# Reading a minibinder interface on a bacterial phosphatase

How can a small helical protein hold on to a surface that mixes greasy side chains with charged ones? It has to cover the nonpolar parts without stranding polar groups away from water. Here that problem is posed by a tyrosine-specific protein phosphatase domain-containing protein from a Nitrospirota bacterium.

Target sequence: MHPINEFLAVGNAQDAAKPAQFITVVLNVAAENEVAPPAGRAYTWIPFKEFAEADPVQLDEAVEWLEQREKGNRLIVCCRAGMGRSVSVAIAYLCLVKAMLYEEAVKLVSARRPGATPLPNLEATICFVKTLRDKRNGKT

Starting binder, 83 residues: GESIDEEILKKLDKMGSIFVRYFRREFRRESRRFRRIFREDEEFRRKLKEIYRKYKSKGDRERLYSEFFSVLFDRFEEEIESS

Modelled complex:
Amino acid sequence: MHPINEFLAVGNAQDAAKPAQFITVVLNVAAENEVAPPAGRAYTWIPFKEFAEADPVQLDEAVEWLEQREKGNRLIVCCRAGMGRSVSVAIAYLCLVKAMLYEEAVKLVSARRPGATPLPNLEATICFVKTLRDKRNGKT
Amino acid sequence: GESIDEEILKKLDKMGSIFVRYFRREFRRESRRFRRIFREDEEFRRKLKEIYRKYKSKGDRERLYSEFFSVLFDRFEEEIESS
């Protein structure tokens, strides 16, 4: 697994199945790899297709699920290799929840996870989700 | 090189693909809807060109996307309401 900051990490399929002891929240985003929920952790599966544009509904859902569980927890987002879908959700989280600029979030994640390859059209998809969130909150 | 219109149209195609995924039924799977509207609606075209010129030169991609999506949401809502 690769820590991004104090509370968020990205990981591979094994990290979803057998997370490190200090991990308390597991988000599995690999559509091809549903695993049995690891004991003693919050777990959900939100299936993203590999190498494809993220579905904006699923991306929003993934970020919201993590956001609601950030306080007091150590979070991991997992896909097959920990390079594409998981890093894309991590970048989206930093942008949508921590108000980080996209380029800064990509730079941070790429420095912490060598080989990070954000999904296609990710920046526009995050901005779309941000626009939706702003409309829901009356920030038009 | 590419004209400003062609650069905007490429962005609209990518943004349209997001709308297709989110508004499946309402968007009717027309990923190039905003390209068609850009050609047919002078006011829409003028608004997007103004936004593009303002933020492209500053390198402010985040503001560019935000302002584009605001225009696209409004225009899409108008089209649905008129149909």
């Amino acid at each position: 697994m690769h820590p991004i900051n104090e509370f968020l990490a990205v990981g591979n399929a094994q990290d979803a199945a057998k997370p490190a002891q200090f991990i308390t929240v597991v988000l599995n985003v690999a559509a091809e790899n549903e695993v049995a929920p690891p004991a003693g952790r919050a777990y959900t599966w939100i299936p993203f297709k590999e190498f494809a544009e993220a579905d904006p509904v699923q991306l929003d859902e993934a970020v919201e699920w993590l956001e609601q569980r950030e306080k007091g927890n150590r979070l991991i987002v997992c896909c097959r290799a920990g390079m594409g879908r998981s890093v894309s959700v991590a970048i989206a989280y930093l942008c949508l929840v921590k108000a980080m600029l996209y380029e800064e979030a990509v730079k941070l994640v790429s420095a912490r996870r060598p080989g990070a390859t954000p999904l296609p059209n990710l920046e526009a998809t995050i901005c779309f989700v941000k626009t939706l969130r702003d409309k829901r909150n009356g920030k038009t | 090189g590419e004209s400003i219109d062609e650069e905007i149209l490429k962005k609209l195609d990518k943004m349209g693909s997001i709308f297709v995924r989110y508004f499946r039924r309402e968007f009717r799977r027309e990923s190039r809807r905003f390209r068609r509207i850009f050609r047919e609606d002078e006011e829409f075209r003028r608004k997007l060109k103004e936004i593009y010129r303002k933020y492209k030169s500053k390198g402010d991609r985040e503001r560019l996307y935000s302002e584009f999506f605001s225009v696209l949401f409004d225009r899409f809502e108008e089209e649905i309401e008129s149909s």

All structures and binding effects here are computed estimates, and only experiments could confirm them.

The binder's helices 1 and 4 face a target helix bearing A124, T125, C127, F128, T131 and L132, with the target's P56, V57 and acidic E53 and D55 nearby. Each round mutates the current lead, initially the starting binder, and is judged against it.

## The hydrophobic face

Round 1. What does Y22Q, in the binder's helix 1, do?

Prediction: It is strongly harmful. The tyrosine lies against the target's P56, V57, F128 and L132, whereas the glutamine variant cannot be placed reliably. A flexible amide is probably a poor substitute for a broad ring on this nonpolar patch.

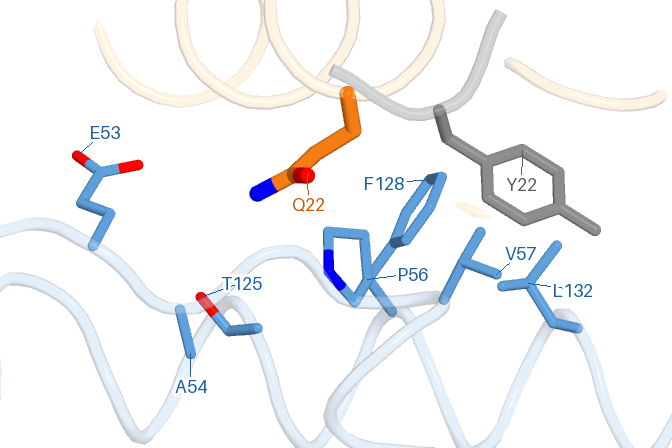
Y22Q near the target's P56, V57, F128 and L132, with the old side chain gray, the new one orange and target residues blue. Throughout, dashed lines are the polar contacts of just the one model drawn; the text follows the consensus of the predictions, so the two can differ.

Round 2. How does Y22W fare together with F69M in helix 4?

Prediction: The pair does great harm. Binder F69 normally covers the target's A124, C127, F128 and T131, but this variant has no dependable binding mode. Both replacements are hydrophobic, so shape may matter, though the blame cannot be divided.

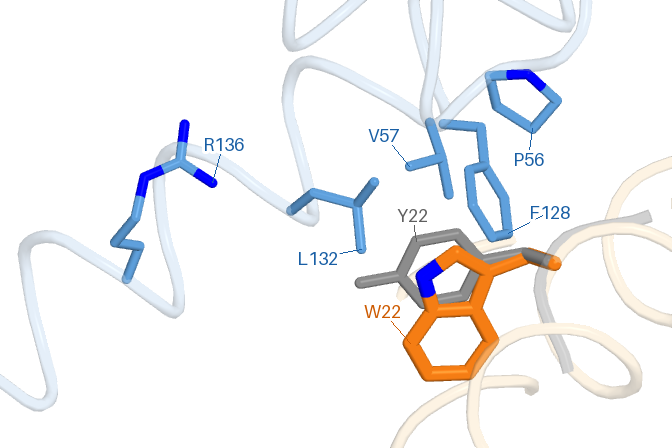
Y22W with the target's P56, V57, F128, L132 and R136.

Round 3. What if leucine fills two binder positions, through I18L and F69L?

Prediction: This is harmful. L18 keeps isoleucine's contacts with the target's P56, A124, T125 and F128, and binder Y22 gains a hydrogen bond to the target's D60. L69, however, retains only C127 and F128. That shrunken coverage is a plausible cause, although neither mutation is tested alone.

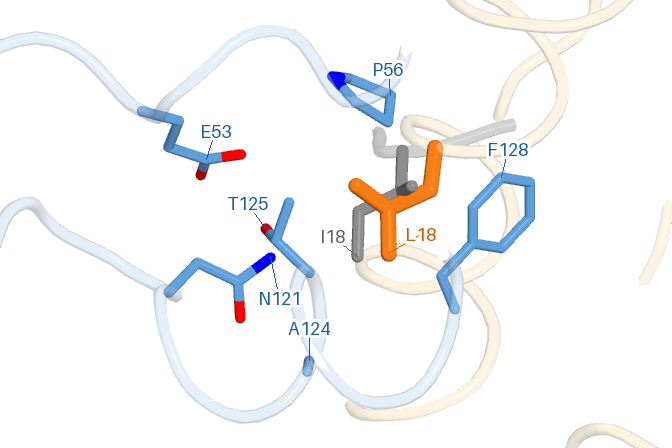
I18L beside the target's P56, A124, T125 and F128.

Round 4. What follows from F69D?

Prediction: The mutation is very harmful, leaving no credible model of the complex. Aspartate is too short to replace the ring, and burying its charge against the target's C127 and F128 would probably be costly.

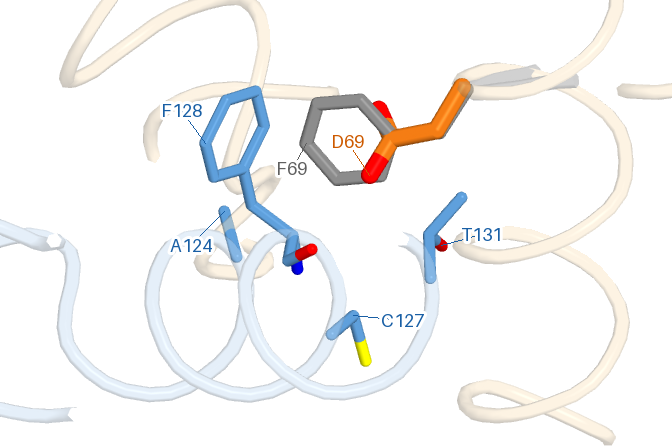
F69D laid onto the earlier design's pose, with the target's A124, C127, F128 and T131.

Round 5. How does F19M, in helix 1, compare with the current lead?

Prediction: It proves severely harmful. Phenylalanine rests on the target's F128, which methionine only grazes, and binder F69 loses touch with the target's A124. The packing may have shifted more widely, though these changes hardly explain so large an effect.

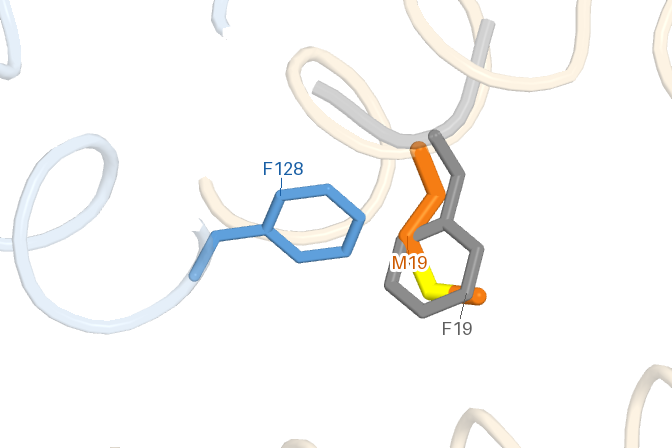
F19M next to the target's F128.

Round 6. What happens when K14E accompanies Y22W in helix 1?

Prediction: Substantial harm results. E14 scarcely reaches the target's N121, where lysine rested. W22 keeps the target's F128 and L132 but leaves P56 and V57, while binder I18 and F69 lose the target's T125 and A124, respectively. Tryptophan may fit poorly, but the charge reversal could also contribute.

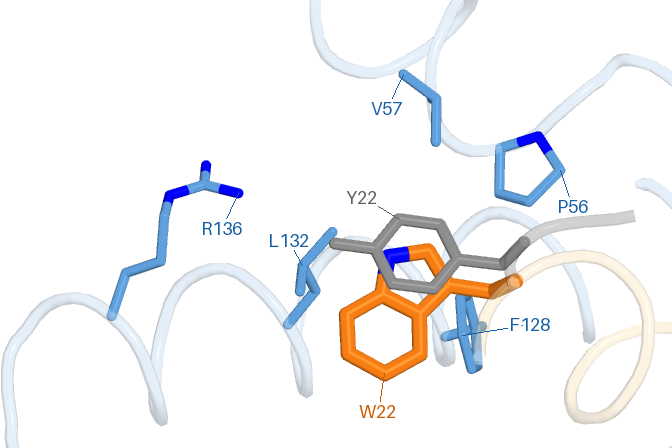
Y22W amid the target's P56, V57, F128, L132 and R136.

Round 7. What is the effect of F19R with F73Y in helix 4?

Prediction: Together they are highly harmful. R19 still meets the target's F128, and adds contact with A124, a salt bridge to E53 and a hydrogen bond to T125. Yet Y73 abandons the target's F128 and T131, keeping L132 and K135, and binder I18 trades the target's A124, T125 and F128 for E53. The new polar bonds, including one from binder S70 to the target's K135, apparently cannot repay the lost packing.

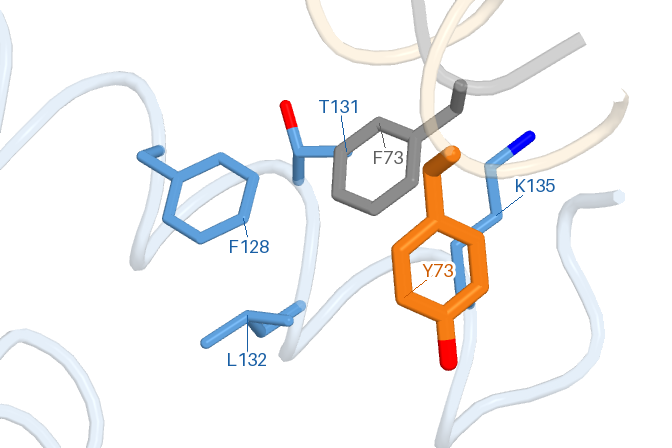
F73Y with the target's F128, T131, L132 and K135.

Round 8. And F69Y?

Prediction: This mutation is strongly helpful, and the variant becomes the current lead. The ring still covers the target's C127, F128 and T131, while the added hydroxyl allows a hydrogen bond to the backbone of A124. The gain probably comes from adding a polar anchor while preserving the aromatic packing.

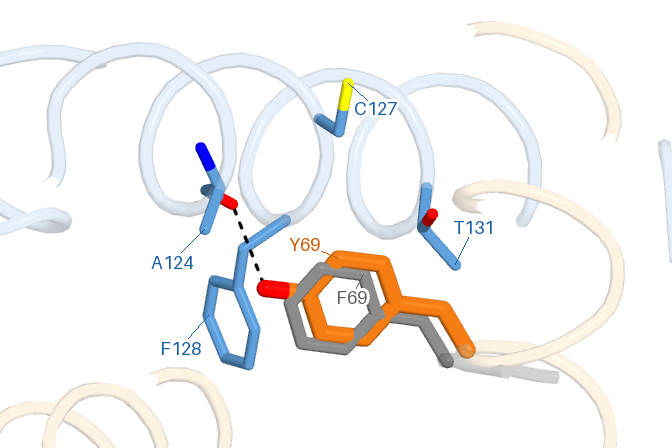
F69Y among the target's A124, C127, F128 and T131.

## The rim and its links to the core

Round 9. With Y69 carried forward, what does S66K do in helix 4?

Prediction: It is harmful. Serine has no persistent target partner, and lysine merely brushes the target's T140. The contacts offer no clear explanation.

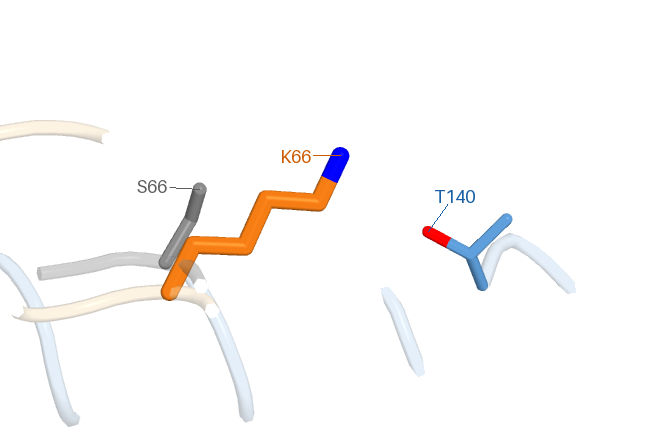
S66K and the target's T140.

Round 10. How do K14R and F19V fare together?

Prediction: The harm is large. In the current lead, K14 touches the target's N121 and shares a backbone hydrogen bond with it, while F19 meets the target's F128. The variant has no trustworthy placement, so neither mutation can be singled out.

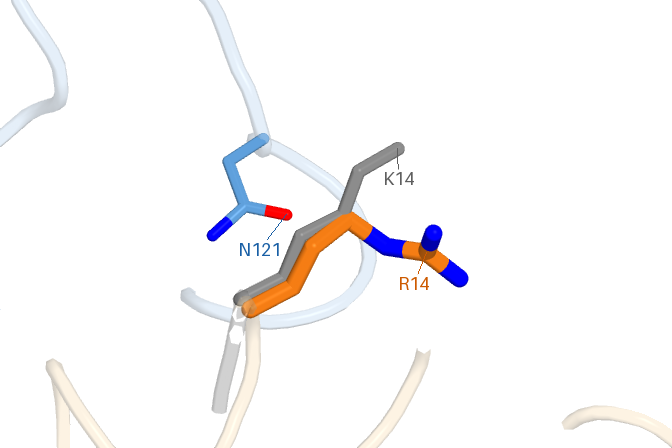
K14R near the target's N121.

Round 11. What does Y69E do to the current lead?

Prediction: It is severely harmful, and no convincing complex emerges. Glutamate lacks the ring that covers the target's C127, F128 and T131, and its charged carboxylate cannot donate a hydrogen bond to the A124 backbone. As with aspartate, an acid seems ill suited here.

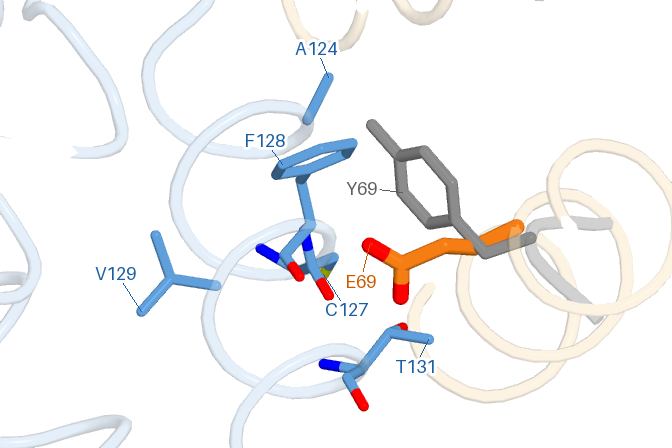
Y69E laid onto the earlier design's pose, with the target's A124, C127, F128, V129 and T131.

Round 12. What about L9E, early in helix 1?

Prediction: The mutation is harmless, with essentially no change, and is not kept. Neither side chain steadily engages the target, which probably explains the tolerance. Binder K14, F23 and E62 stop packing against the target's N121, F128 and L101, respectively, at no evident cost.

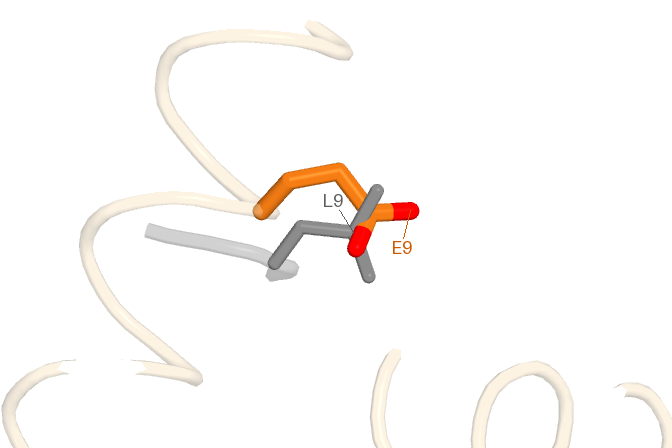
L9E, with no target residue close enough to be drawn.

Round 13. What comes of combining S66K with F73L?

Prediction: The combination is very harmful. K66 now forms a salt bridge with the target's D134, but L73 holds only the target's F128 and K135, giving up T131 and L132. Binder E62 also leaves the target's L101. Since S66K alone does less harm, losing the ring probably adds to the damage.

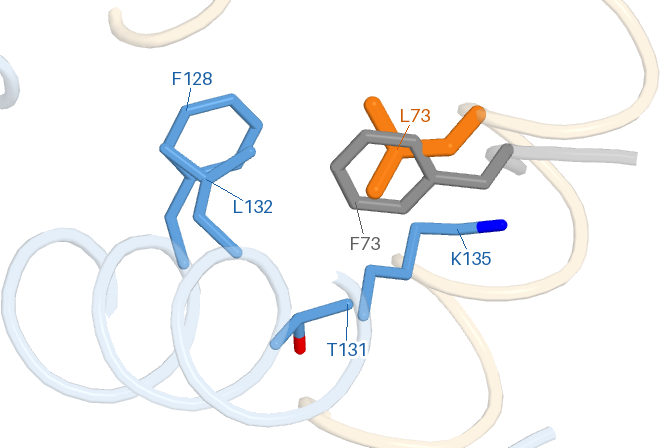
F73L against the target's F128, T131, L132 and K135.

Round 14. How does the binder respond to K14Y and F73R?

Prediction: These are highly harmful together, and the binder cannot be positioned with confidence. Arginine would bring positive charge to the target's nonpolar F128 and L132, close to the like-charged K135. That could be the trouble, as could a bulky tyrosine beside the target's N121.

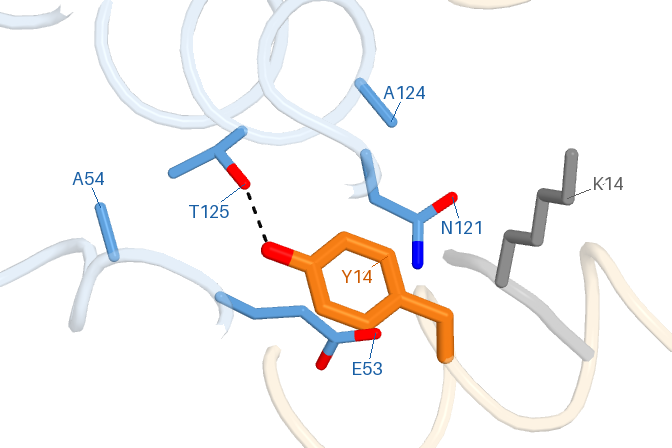
K14Y with the target's E53, A54, N121, A124 and T125.

## Helix 1 and its neighbours

Round 15. What do K14R and V20I do together?

Prediction: They cause major harm. R14 keeps the backbone hydrogen bond with the target's N121 but loses lysine's packing there. Position 20 has no steady target contact either way, and binder R21 gains a hydrogen bond to the target's A54 backbone. Such modest changes leave the size of the effect unexplained.

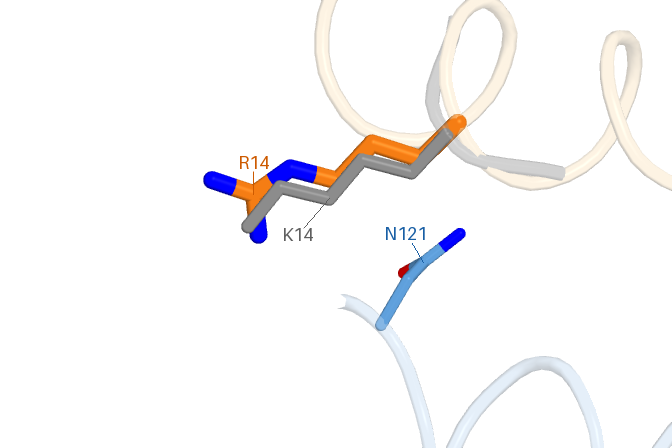
K14R beside the target's N121.

Round 16. What is the result of I18V with F19A?

Prediction: The pair is helpful, and both mutations enter the current lead. V18 gives up the target's P56 but keeps A124, T125 and F128, and A19 still touches F128. Binder F23 leaves the target's F128, while binder R25 gains a salt bridge to the target's D55. Smaller side chains may let helix 1 settle differently, though neither earns the credit alone. Position 19 evidently can do without a ring in this setting.

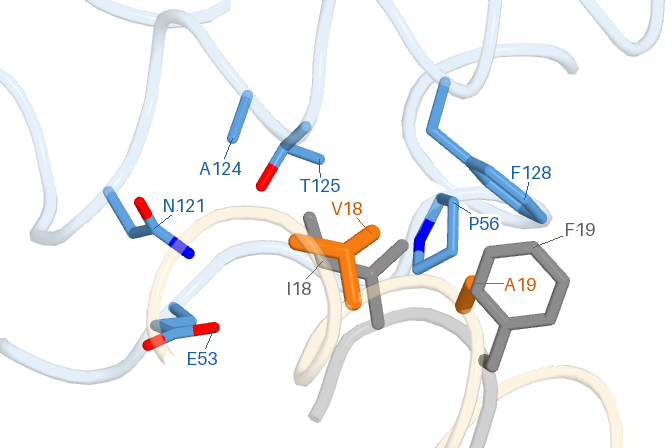
I18V and F19A with the target's E53, P56, N121, A124, T125 and F128.

Round 17. Starting from that design, what do V18I and S66K do?

Prediction: The outcome is harmful. I18 regains the target's P56, while K66, like serine, finds no lasting partner. The contacts do not explain the decline, and because S66K is harmful alone in round 9, this does not establish that valine beats isoleucine.

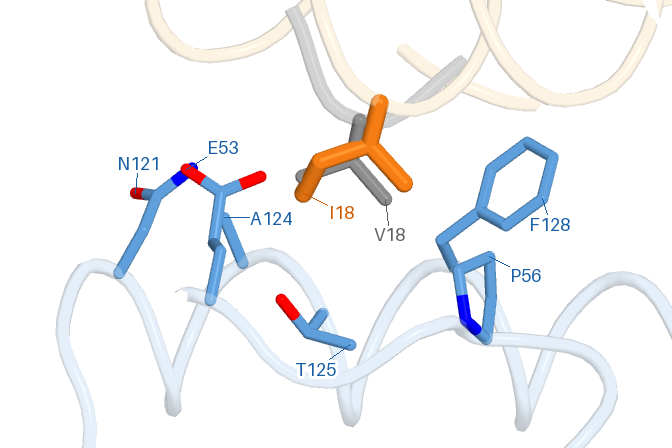
V18I near the target's P56, A124, T125 and F128.

## What this target wants from a binder

The best design comes from round 16 and carries I18V, F19A and F69Y. It is predicted to be far better than the starting binder, with a confidently modelled interface.

Final sequence: GESIDEEILKKLDKMGSVAVRYFRREFRRESRRFRRIFREDEEFRRKLKEIYRKYKSKGDRERLYSEFYSVLFDRFEEEIESS

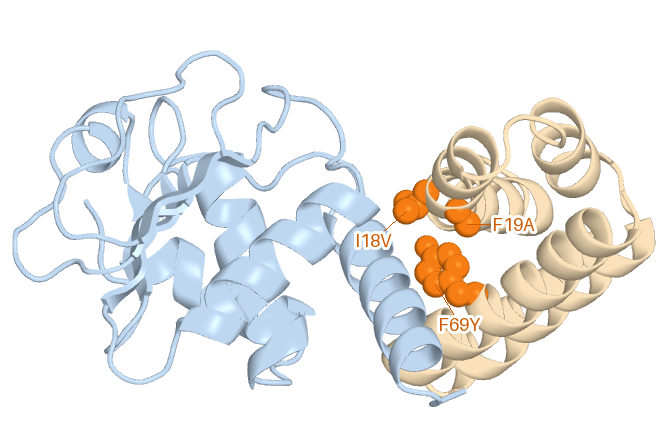
The whole final complex, with the target pale blue, the binder pale orange and side chains that differ from the start as orange spheres.

The predictions favor aromatic side chains around the target's F128. Binder Y22 spans the target's P56, V57, F128 and L132, and binder F73 covers F128, T131, L132 and K135. Tyrosine at binder position 69 gives the clearest single gain, pairing ring packing with a hydrogen bond to the target's A124 backbone. Binder Y65 extends the coverage over the target's E123, A124 and C127, although it is never varied.

At binder positions 18 and 19, the small nonpolar pair of valine and alanine is favored. Around the rim, the model keeps binder K14 beside the target's N121 and pairs binder R21, R25 and R61 with the target's E53, D55 and E123, respectively.

The predictions argue against acids at binder position 69, glutamine at 22, methionine at 19 and lysine at 66. Replacing K14 or F73, or putting tryptophan at 22, also fares badly, though always alongside another mutation. New salt bridges do not appear to compensate for lost packing around the target's F128.